The target is an RRM domain-containing protein from Trebouxiophyceae, a class of green algae, and the sequence used here may be just one domain of it. RRM stands for RNA recognition motif, a compact fold of helices packed against a sheet.

The target sequence: MARSRFVLHVENLSSVTRSSDVKREFEYAGPVYEVERDYKTRSALVEMRKAGDAEYAWKKMDGISVDGRKWKIDYATKDDFKFFGWKLPEEMYTPSPSRSRSPVRSTRSD

The starting design, an 80-residue minibinder: PTPKEIILRYMEDIIRMIGGKDREELEKLYRQYRAASSDEEREVQRKIKRFLRNYEHENPVSAELRALISEARSIILKLQ

In silico complex, binder last:
């Protein structure tokens, strides 16, 4: 299973929002495996246990307001994995010569 | 017992169930966490969670081992 299909990046977190608060919000979409916050950038990675629940969060939760801030939710990019120190999923460094494009296409945020 | 002591006990159990370089790395993290001052604890906890995530994604994990990993990660999350 392509691990990148399970991982979302969240931006614009309030400084008062804790990792457990982020987990609680994503639990409405389904079981959460992992949350890691970066307080300096006000962002987080969220890994769902099921790819379908990650897709739900990506489509339906983007823009929710938590602790006075609207969250931006998108699939994590290669740069997001590298920034947080999460091991890069194999599908992000092995080209697929005969495939349609990866479903992990997200808005660039350099 | 403190959350740190509980996490360390779970790590001991996990260490006994894994081998090779992974066991050596988790033993190193165990020693770092045991020795960590309050100022260092958050960073070591992050390293432990990342190790456990990577291990679970790269290796077959028994139901018993998964439960131990889940408990340790849950407690660390509450401290973050």
């Amino acid at each position: 299973m392509a691990r990148s299909r399970f991982v979302l990046h969240v931006e614009n977190l309030s400084s008062v929002t804790r990792s457990s608060d982020v987990k609680r919000e994503f639990e409405y979409a389904g079981p959460v495996y992992e949350v890691e916050r970066d307080y300096k950038t006000r962002s987080a990675l969220v890994e769902m246990r099921k790819a379908g629940d990650a897709e739900y969060a990506w489509k339906k939760m983007d823009g929710i307001s938590v602790d006075g801030r609207k969250w931006k939710i998108d699939y994590a990019t290669k740069d997001d994995f590298k920034f947080f120190g999460w091991k890069l999923p194999e599908e992000m460094y092995t080209p697929s010569p005969s495939r349609s494009r990866s479903p992990v296409r997200s808005t660039r945020s350099d | 017992p403190t959350p740190k002591e509980i996490i360390l006990r779970y790590m001991e159990d996990i260490i006994r169930m894994i081998g090779g370089k992974d066991r050596e790395e988790l033993e190193k993290l165990y020693r770092q966490y045991r020795a960590a001052s309050s100022d260092e604890e958050r960073e070591v906890q992050r390293k432990i969670k990342r190790f456990l995530r990577n291990y679970e994604h790269e290796n077959p994990v028994s139901a018993e081992l998964r439960a131990l990993i889940s408990e340790a990660r849950s407690i660390i999350l509450k401290l973050q």

The site on the target centres on a stretch of strand, Y33, E34, V35, E36 and R37, with E47 on a neighbouring strand. Around it lie the helical residues R3, S19, S20, K23, Y39 and F84, and the loop residues R18, R49, G85, W86 and K87. The binder faces this mixed charged and aromatic surface with its helices 3 and 4.

All the structures and binding effects described here are computed, and none has been measured. Each variant carries one or more replacements in the binder and is compared with the baseline, the best design up to that point.

## L52V in helix 3

Does L52V strengthen binding to the target? No, predicted binding gets much weaker.

The binder's L52 only grazes target Y33, and the valine variant cannot be placed on the target with confidence. So faint a contact does not explain so large a loss. Valine branches close to the backbone and suits a helix less well than leucine, so the trouble may lie within the binder itself. Leucine stays.

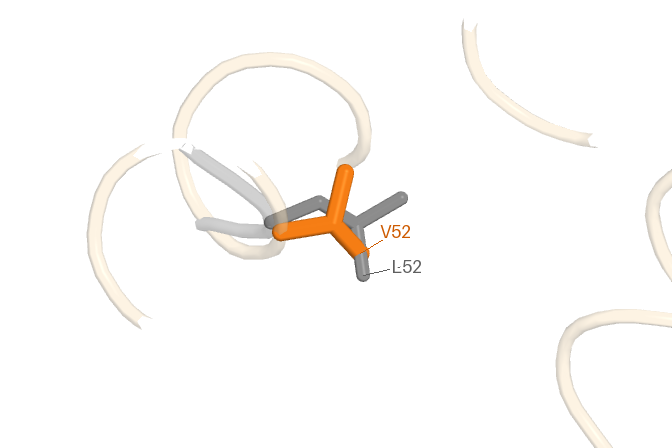
L52V laid onto the earlier design's pose, with the old side chain in gray and the new one in orange; target residues, blue in these close-ups, are too distant to be drawn here. The close-ups each come from a single predicted structure, whose polar contacts are dashed; the text goes by what most predictions agree on, which may be fewer bonds.

## R73Q in helix 4

Following R73Q, how does the binder compare with the baseline? It is predicted to bind far worse.

The binder's R73 lies against target Y33, hydrogen bonds to that residue's backbone and forms a salt bridge with E34, though it also sits near the like charge of target R49. With glutamine, no reliable pose emerges. Glutamine can still hydrogen bond, but it is shorter and neutral, and giving up the pairing with E34 probably costs more than relieving the repulsion saves. Arginine is kept.

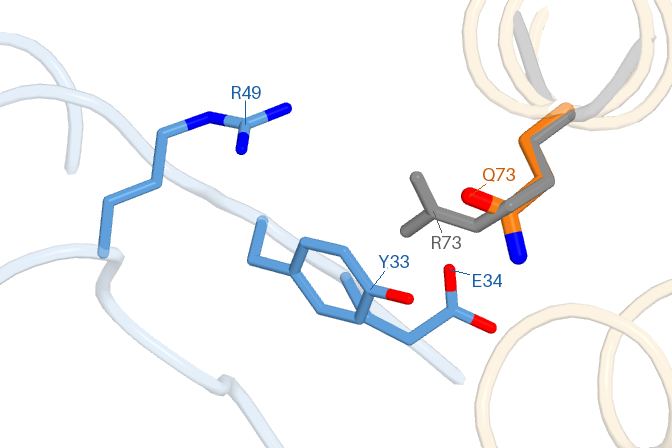
R73Q laid onto the earlier design's pose, with target Y33, E34 and R49.

## R50Q in helix 3

Is R50Q a help, a hindrance or neither? A serious hindrance, according to the prediction.

The binder's R50 ties separate parts of the site together. It forms a salt bridge with E36 on the target's strand, hydrogen bonds to the backbone of F84 and rests on W86. The glutamine variant has no dependable pose, which suggests that spanning these residues takes arginine's reach and positive charge. The baseline is unchanged.

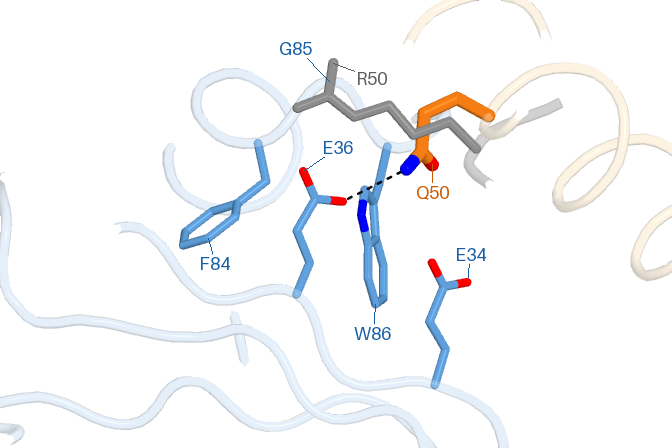
R50Q with target E34, E36, F84, G85 and W86.

## S70E in helix 4

Does S70E disrupt the binder's association with the target? No, association is predicted to improve.

The binder's S70 makes no lasting contact with the target, whereas the longer, negatively charged glutamate forms a salt bridge with target R49. This is the arginine that sits close to the binder's R73, so an acid here may also ease the crowding of positive charges. S70E joins the baseline.

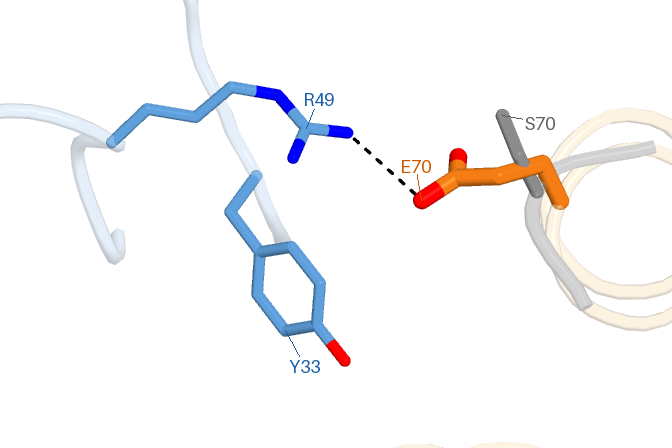
S70E with target Y33 and R49.

## K49A/R73E in helices 3 and 4

Does K49A/R73E tighten binding? No, the modelled binding becomes far weaker.

The binder's K49 forms a salt bridge with target E34 and hydrogen bonds to the backbone of V35, while its R73 also pairs with E34. Alanine can do none of the lysine's polar work, and glutamate at 73 would face E34 with a like charge. The variant finds no convincing pose. Leaving E34 without its positive partners is a likely cause, though the loss cannot be divided between the replacements. Neither is kept.

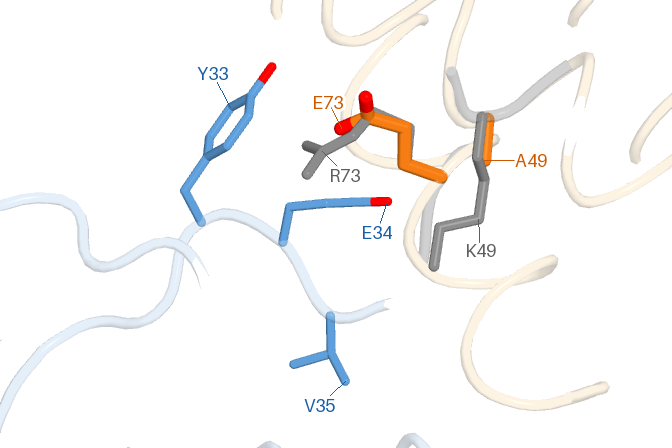
K49A/R73E laid onto the earlier design's pose, with target Y33, E34 and V35.

## R53H in helix 3

With R53H in place, how does the binder measure up to the baseline? Its computed binding is much worse.

The binder's R53 packs against target Y33 and W86 and reaches E47 for a salt bridge. Histidine is shorter and mostly uncharged at neutral pH, and this variant cannot be docked with any certainty. Its small ring may be unable to touch the aromatic residues and reach E47 at the same time. The baseline keeps R53.

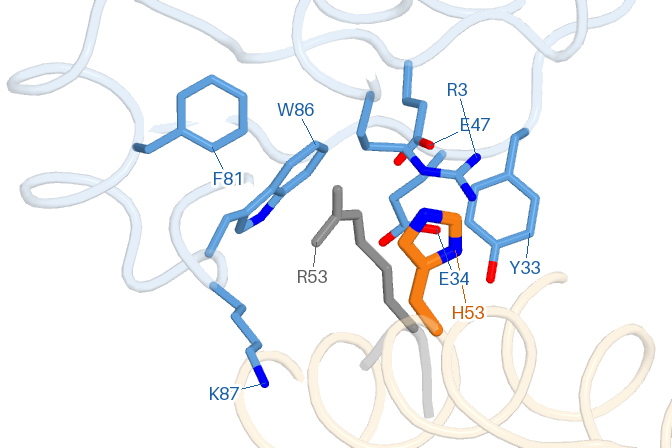
R53H laid onto the earlier design's pose, with target R3, Y33, E34, E47, F81, W86 and K87.

## K49R in helix 3

What is the verdict on K49R: help, hindrance or neither? The prediction makes it a major hindrance.

Arginine preserves the positive charge that the binder's K49 offers target E34, yet no trustworthy pose results. Lysine ends in a compact amine that meets both E34 and the V35 backbone, and arginine's broad, flat tip may not fit that arrangement. Charge alone appears insufficient here, and lysine stays.

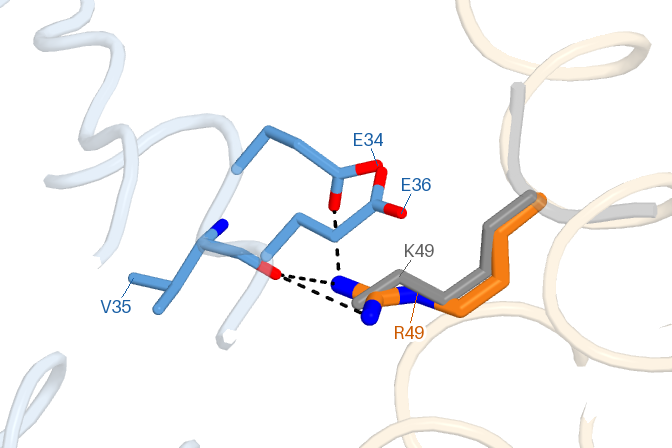
K49R with target E34, V35 and E36.

## L77Q in helix 4

Does L77Q disturb association with the target? Yes, the modelled association is weaker.

The binder's L77 nestles against S19, S20 and K23 on a target helix. Glutamine only brushes S19, K23, E34 and V35. Elsewhere the binder's K49 gains packing on E34, but its K78 loses a backbone hydrogen bond to target R18. Even polar residues offer carbon atoms to pack against, and leucine seems to use that surface better than an amide does. L77 remains.

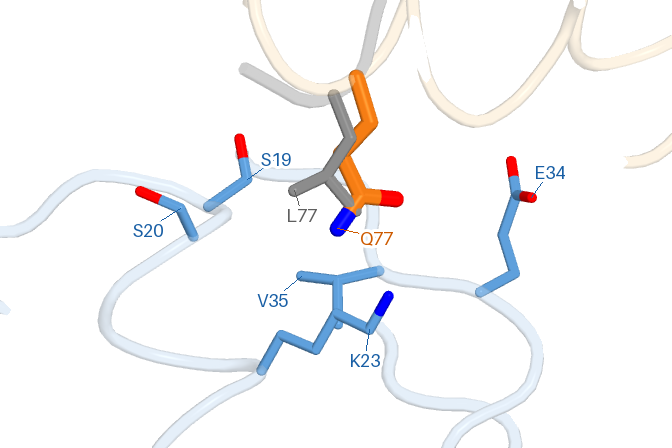
L77Q with target S19, S20, K23, E34 and V35.

## E58S in helix 3

Does E58S make the binder hold the target more firmly? Yes, predicted binding is much stronger.

The binder's E58 packs on target K87 and forms a salt bridge with it, while serine makes only glancing contact. The gains appear elsewhere: the binder's R53 now hydrogen bonds to the backbone of K87, its K49 packs on E34 and its R46 on target D38. Perhaps the smaller side chain lets helix 3 and the target's loop settle together more closely, which could be worth more than a salt bridge to a flexible lysine. E58S is carried forward alongside S70E.

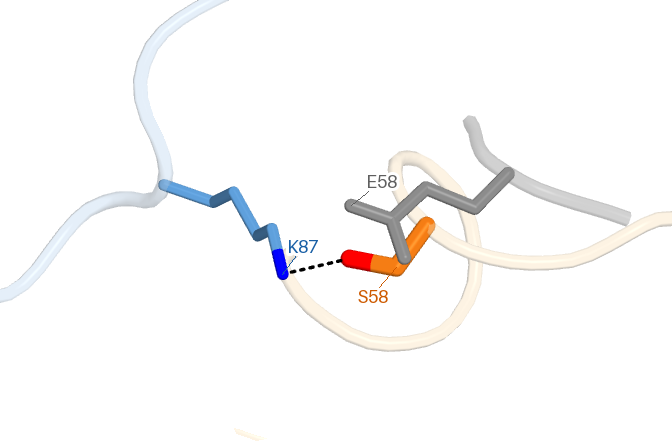
E58S with target K87.

## R16P/R53Y in helices 1 and 3

After R16P/R53Y, where does the binder stand against the baseline? It is expected to bind better.

Position 16 has no steady contact with the target as either arginine or proline. At 53, tyrosine preserves the arginine's packing on target Y33, E34 and W86, adds packing on E47, and hydrogen bonds to R3 and E47. These contacts replace the salt bridge with E47 and the hydrogen bond to the K87 backbone. The binder's R46 also loses its contacts with target R37 and D38, and its R50 stops packing on F84.

A large ring with a polar tip plausibly suits this spot, and it reaches farther than histidine. Still, no variant separates the replacements, so the gain belongs to the pair. Both enter the baseline.

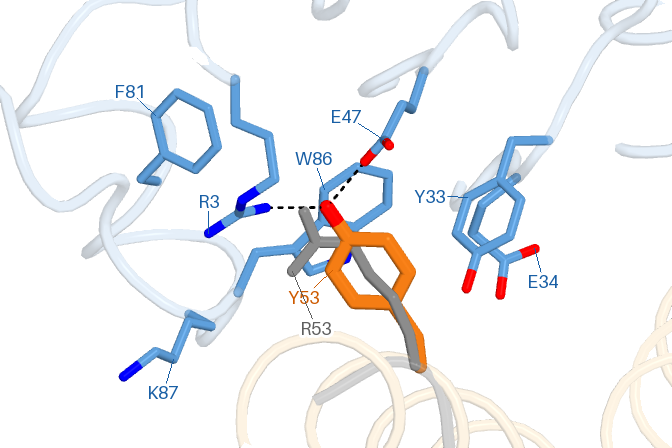
R53Y with target R3, Y33, E34, E47, F81, W86 and K87.

## R50E/E56L in helix 3

Does R50E/E56L help, hinder or make no difference? It hinders predicted binding severely.

In this baseline, the binder's R50 pairs with target E36, hydrogen bonds to the F84 backbone and packs on G85, while its E56 hydrogen bonds to Y33. Glutamate at 50 would set an acid against an acid, and leucine at 56 has no group for the hydrogen bond. The complex cannot be modelled with confidence. The result agrees with R50Q, but the share due to E56L is unknown. Both are dropped.

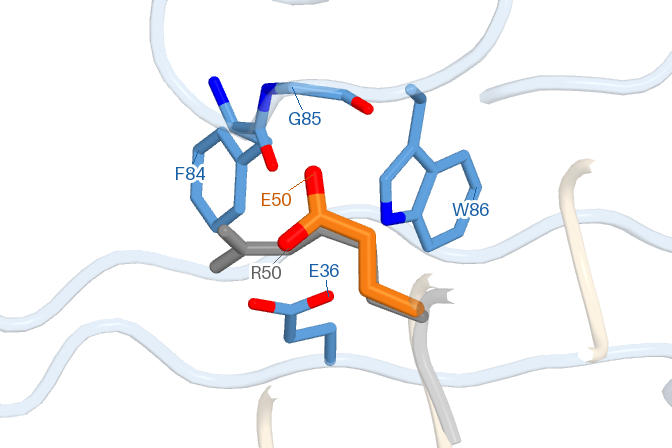
R50E laid onto the earlier design's pose, with target E36, F84, G85 and W86.

## H57E/S58Q in helix 3

Does H57E/S58Q interfere with association? Yes, the computed association is badly disrupted.

The binder's H57 sits against target R3, Y33 and K87 and hydrogen bonds to E47, while its S58 just skims K87. The variant yields no credible pose. Glutamate would remove the ring and bring a negative charge near E47, and glutamine would restore bulk where trimming to serine was favorable. Either or both could be responsible, and the baseline keeps H57 and S58.

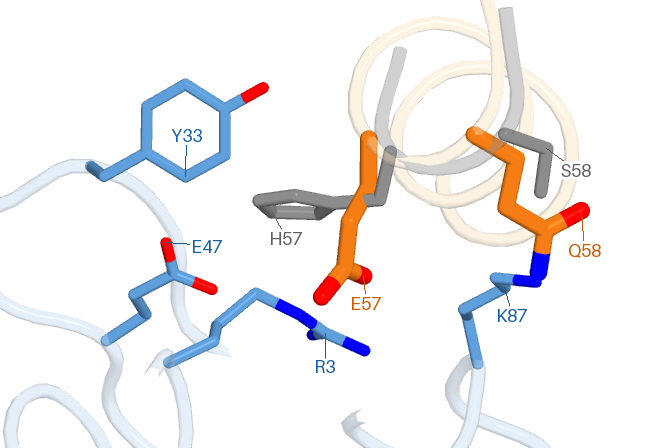
H57E/S58Q laid onto the earlier design's pose, with target R3, Y33, E47 and K87.

## R42A in helix 3

Does R42A strengthen binding? No, predicted binding stays about the same.

The binder's R42 leans on target Y39, and alanine gives up that contact. Meanwhile the binder's R50 regains packing on F84 and its L77 picks up V35. Either the Y39 contact is worth little or these adjustments make up for it. With no clear gain, the baseline retains R42.

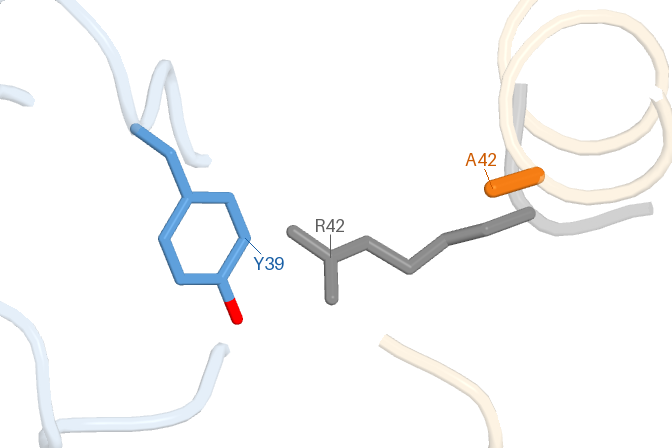
R42A with target Y39.

## K49M/R73L in helices 3 and 4

Following K49M/R73L, how does the binder compare with the baseline? It binds far worse in the prediction.

Methionine and leucine could supply some of the packing that the binder's K49 and R73 make on target E34 and Y33. They cannot form salt bridges with E34 or hydrogen bond to the backbone of V35 and Y33, and no well-defined pose is found. Their separate effects are unresolved, but covering an acid and exposed backbone with nonpolar groups is probably costly. The pair is set aside.

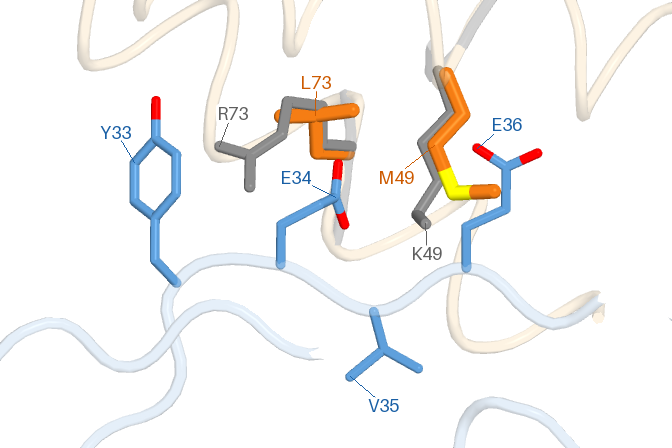
K49M/R73L laid onto the earlier design's pose, with target Y33, E34, V35 and E36.

## Y53N in helix 3

Is Y53N a help, a hindrance or neither? A large hindrance to predicted binding.

Asparagine hydrogen bonds to target Y33 and packs on E34, but loses the tyrosine's hydrogen bonds to R3 and E47 and its packing on Y33, E47 and W86. The binder's E56 gains packing on Y33 and its H57 a hydrogen bond to R3, while its R73 comes near the like charge of target R49. Together with R53H, this suggests that the position needs a long side chain able to reach E47. Tyrosine stays.

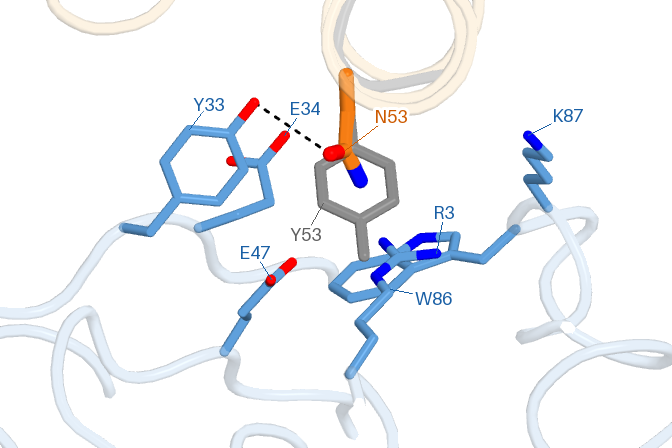
Y53N with target R3, Y33, E34, E47, W86 and K87.

## E56M in helix 3

Does E56M disrupt association with the target? Yes, association is predicted to weaken.

The binder's E56 hydrogen bonds to target Y33, whereas methionine makes only a passing contact with it. The binder's L77 gains packing on S20, but its E70 loses the salt bridge with target R49. A polar partner seems to serve Y33 better here, and the lost bridge hints that the effect spreads across the interface. Glutamate is retained.

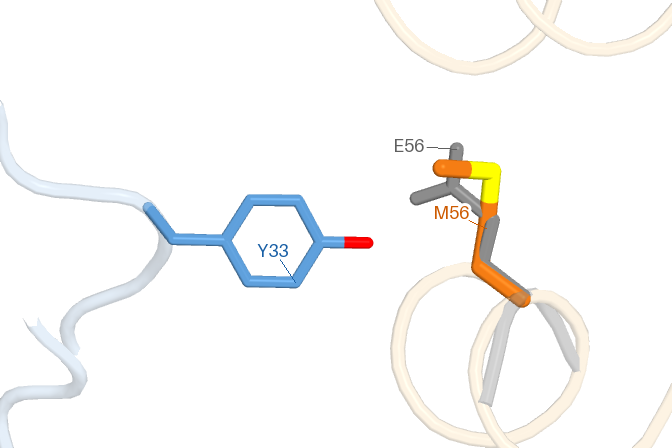
E56M with target Y33, showing the old binder laid onto the new pose.

## What this target wants

The best design overall carries R16P/R53Y/E58S/S70E. It is predicted to bind far better than the starting design, and its interface is modelled with confidence.

The final sequence: PTPKEIILRYMEDIIPMIGGKDREELEKLYRQYRAASSDEEREVQRKIKRFLYNYEHSNPVSAELRALIEEARSIILKLQ

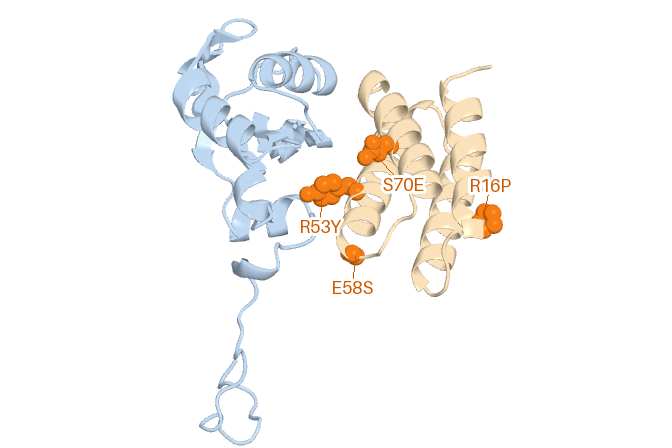
The whole final complex, with the target in pale blue, the binder in pale orange and the side chains that differ from the start as orange spheres.

The predictions favor a binder that meets the target's acidic strand with specific positive side chains: lysine at 49 and arginine at 73 for E34 and the nearby backbone, and arginine at 50 for E36. At 53 they favor a long side chain with a polar tip, which packs on target Y33 and W86 and reaches E47. Arginine serves, and tyrosine, introduced together with R16P, appears in the best design.

Around that core, they favor glutamate at 56 for target Y33, glutamate at 70 for target R49, leucine at 77 against S19 and K23, and a small serine at 58 beside K87. Leucine at 52 and histidine at 57 are worth keeping, although the role of the first is unexplained and the second was changed only in a pair. Position 42 tolerates alanine. The binder's R46, N54 and Q80 also touch the target, but were never varied.

The predictions argue against removing or reversing the positive charges facing E34 and E36, shortening the side chain at 53, and using a nonpolar residue at 56 or a polar one at 77. Even the mild-looking K49R and L52V carry large predicted losses, so chemical similarity is a poor guide at those positions.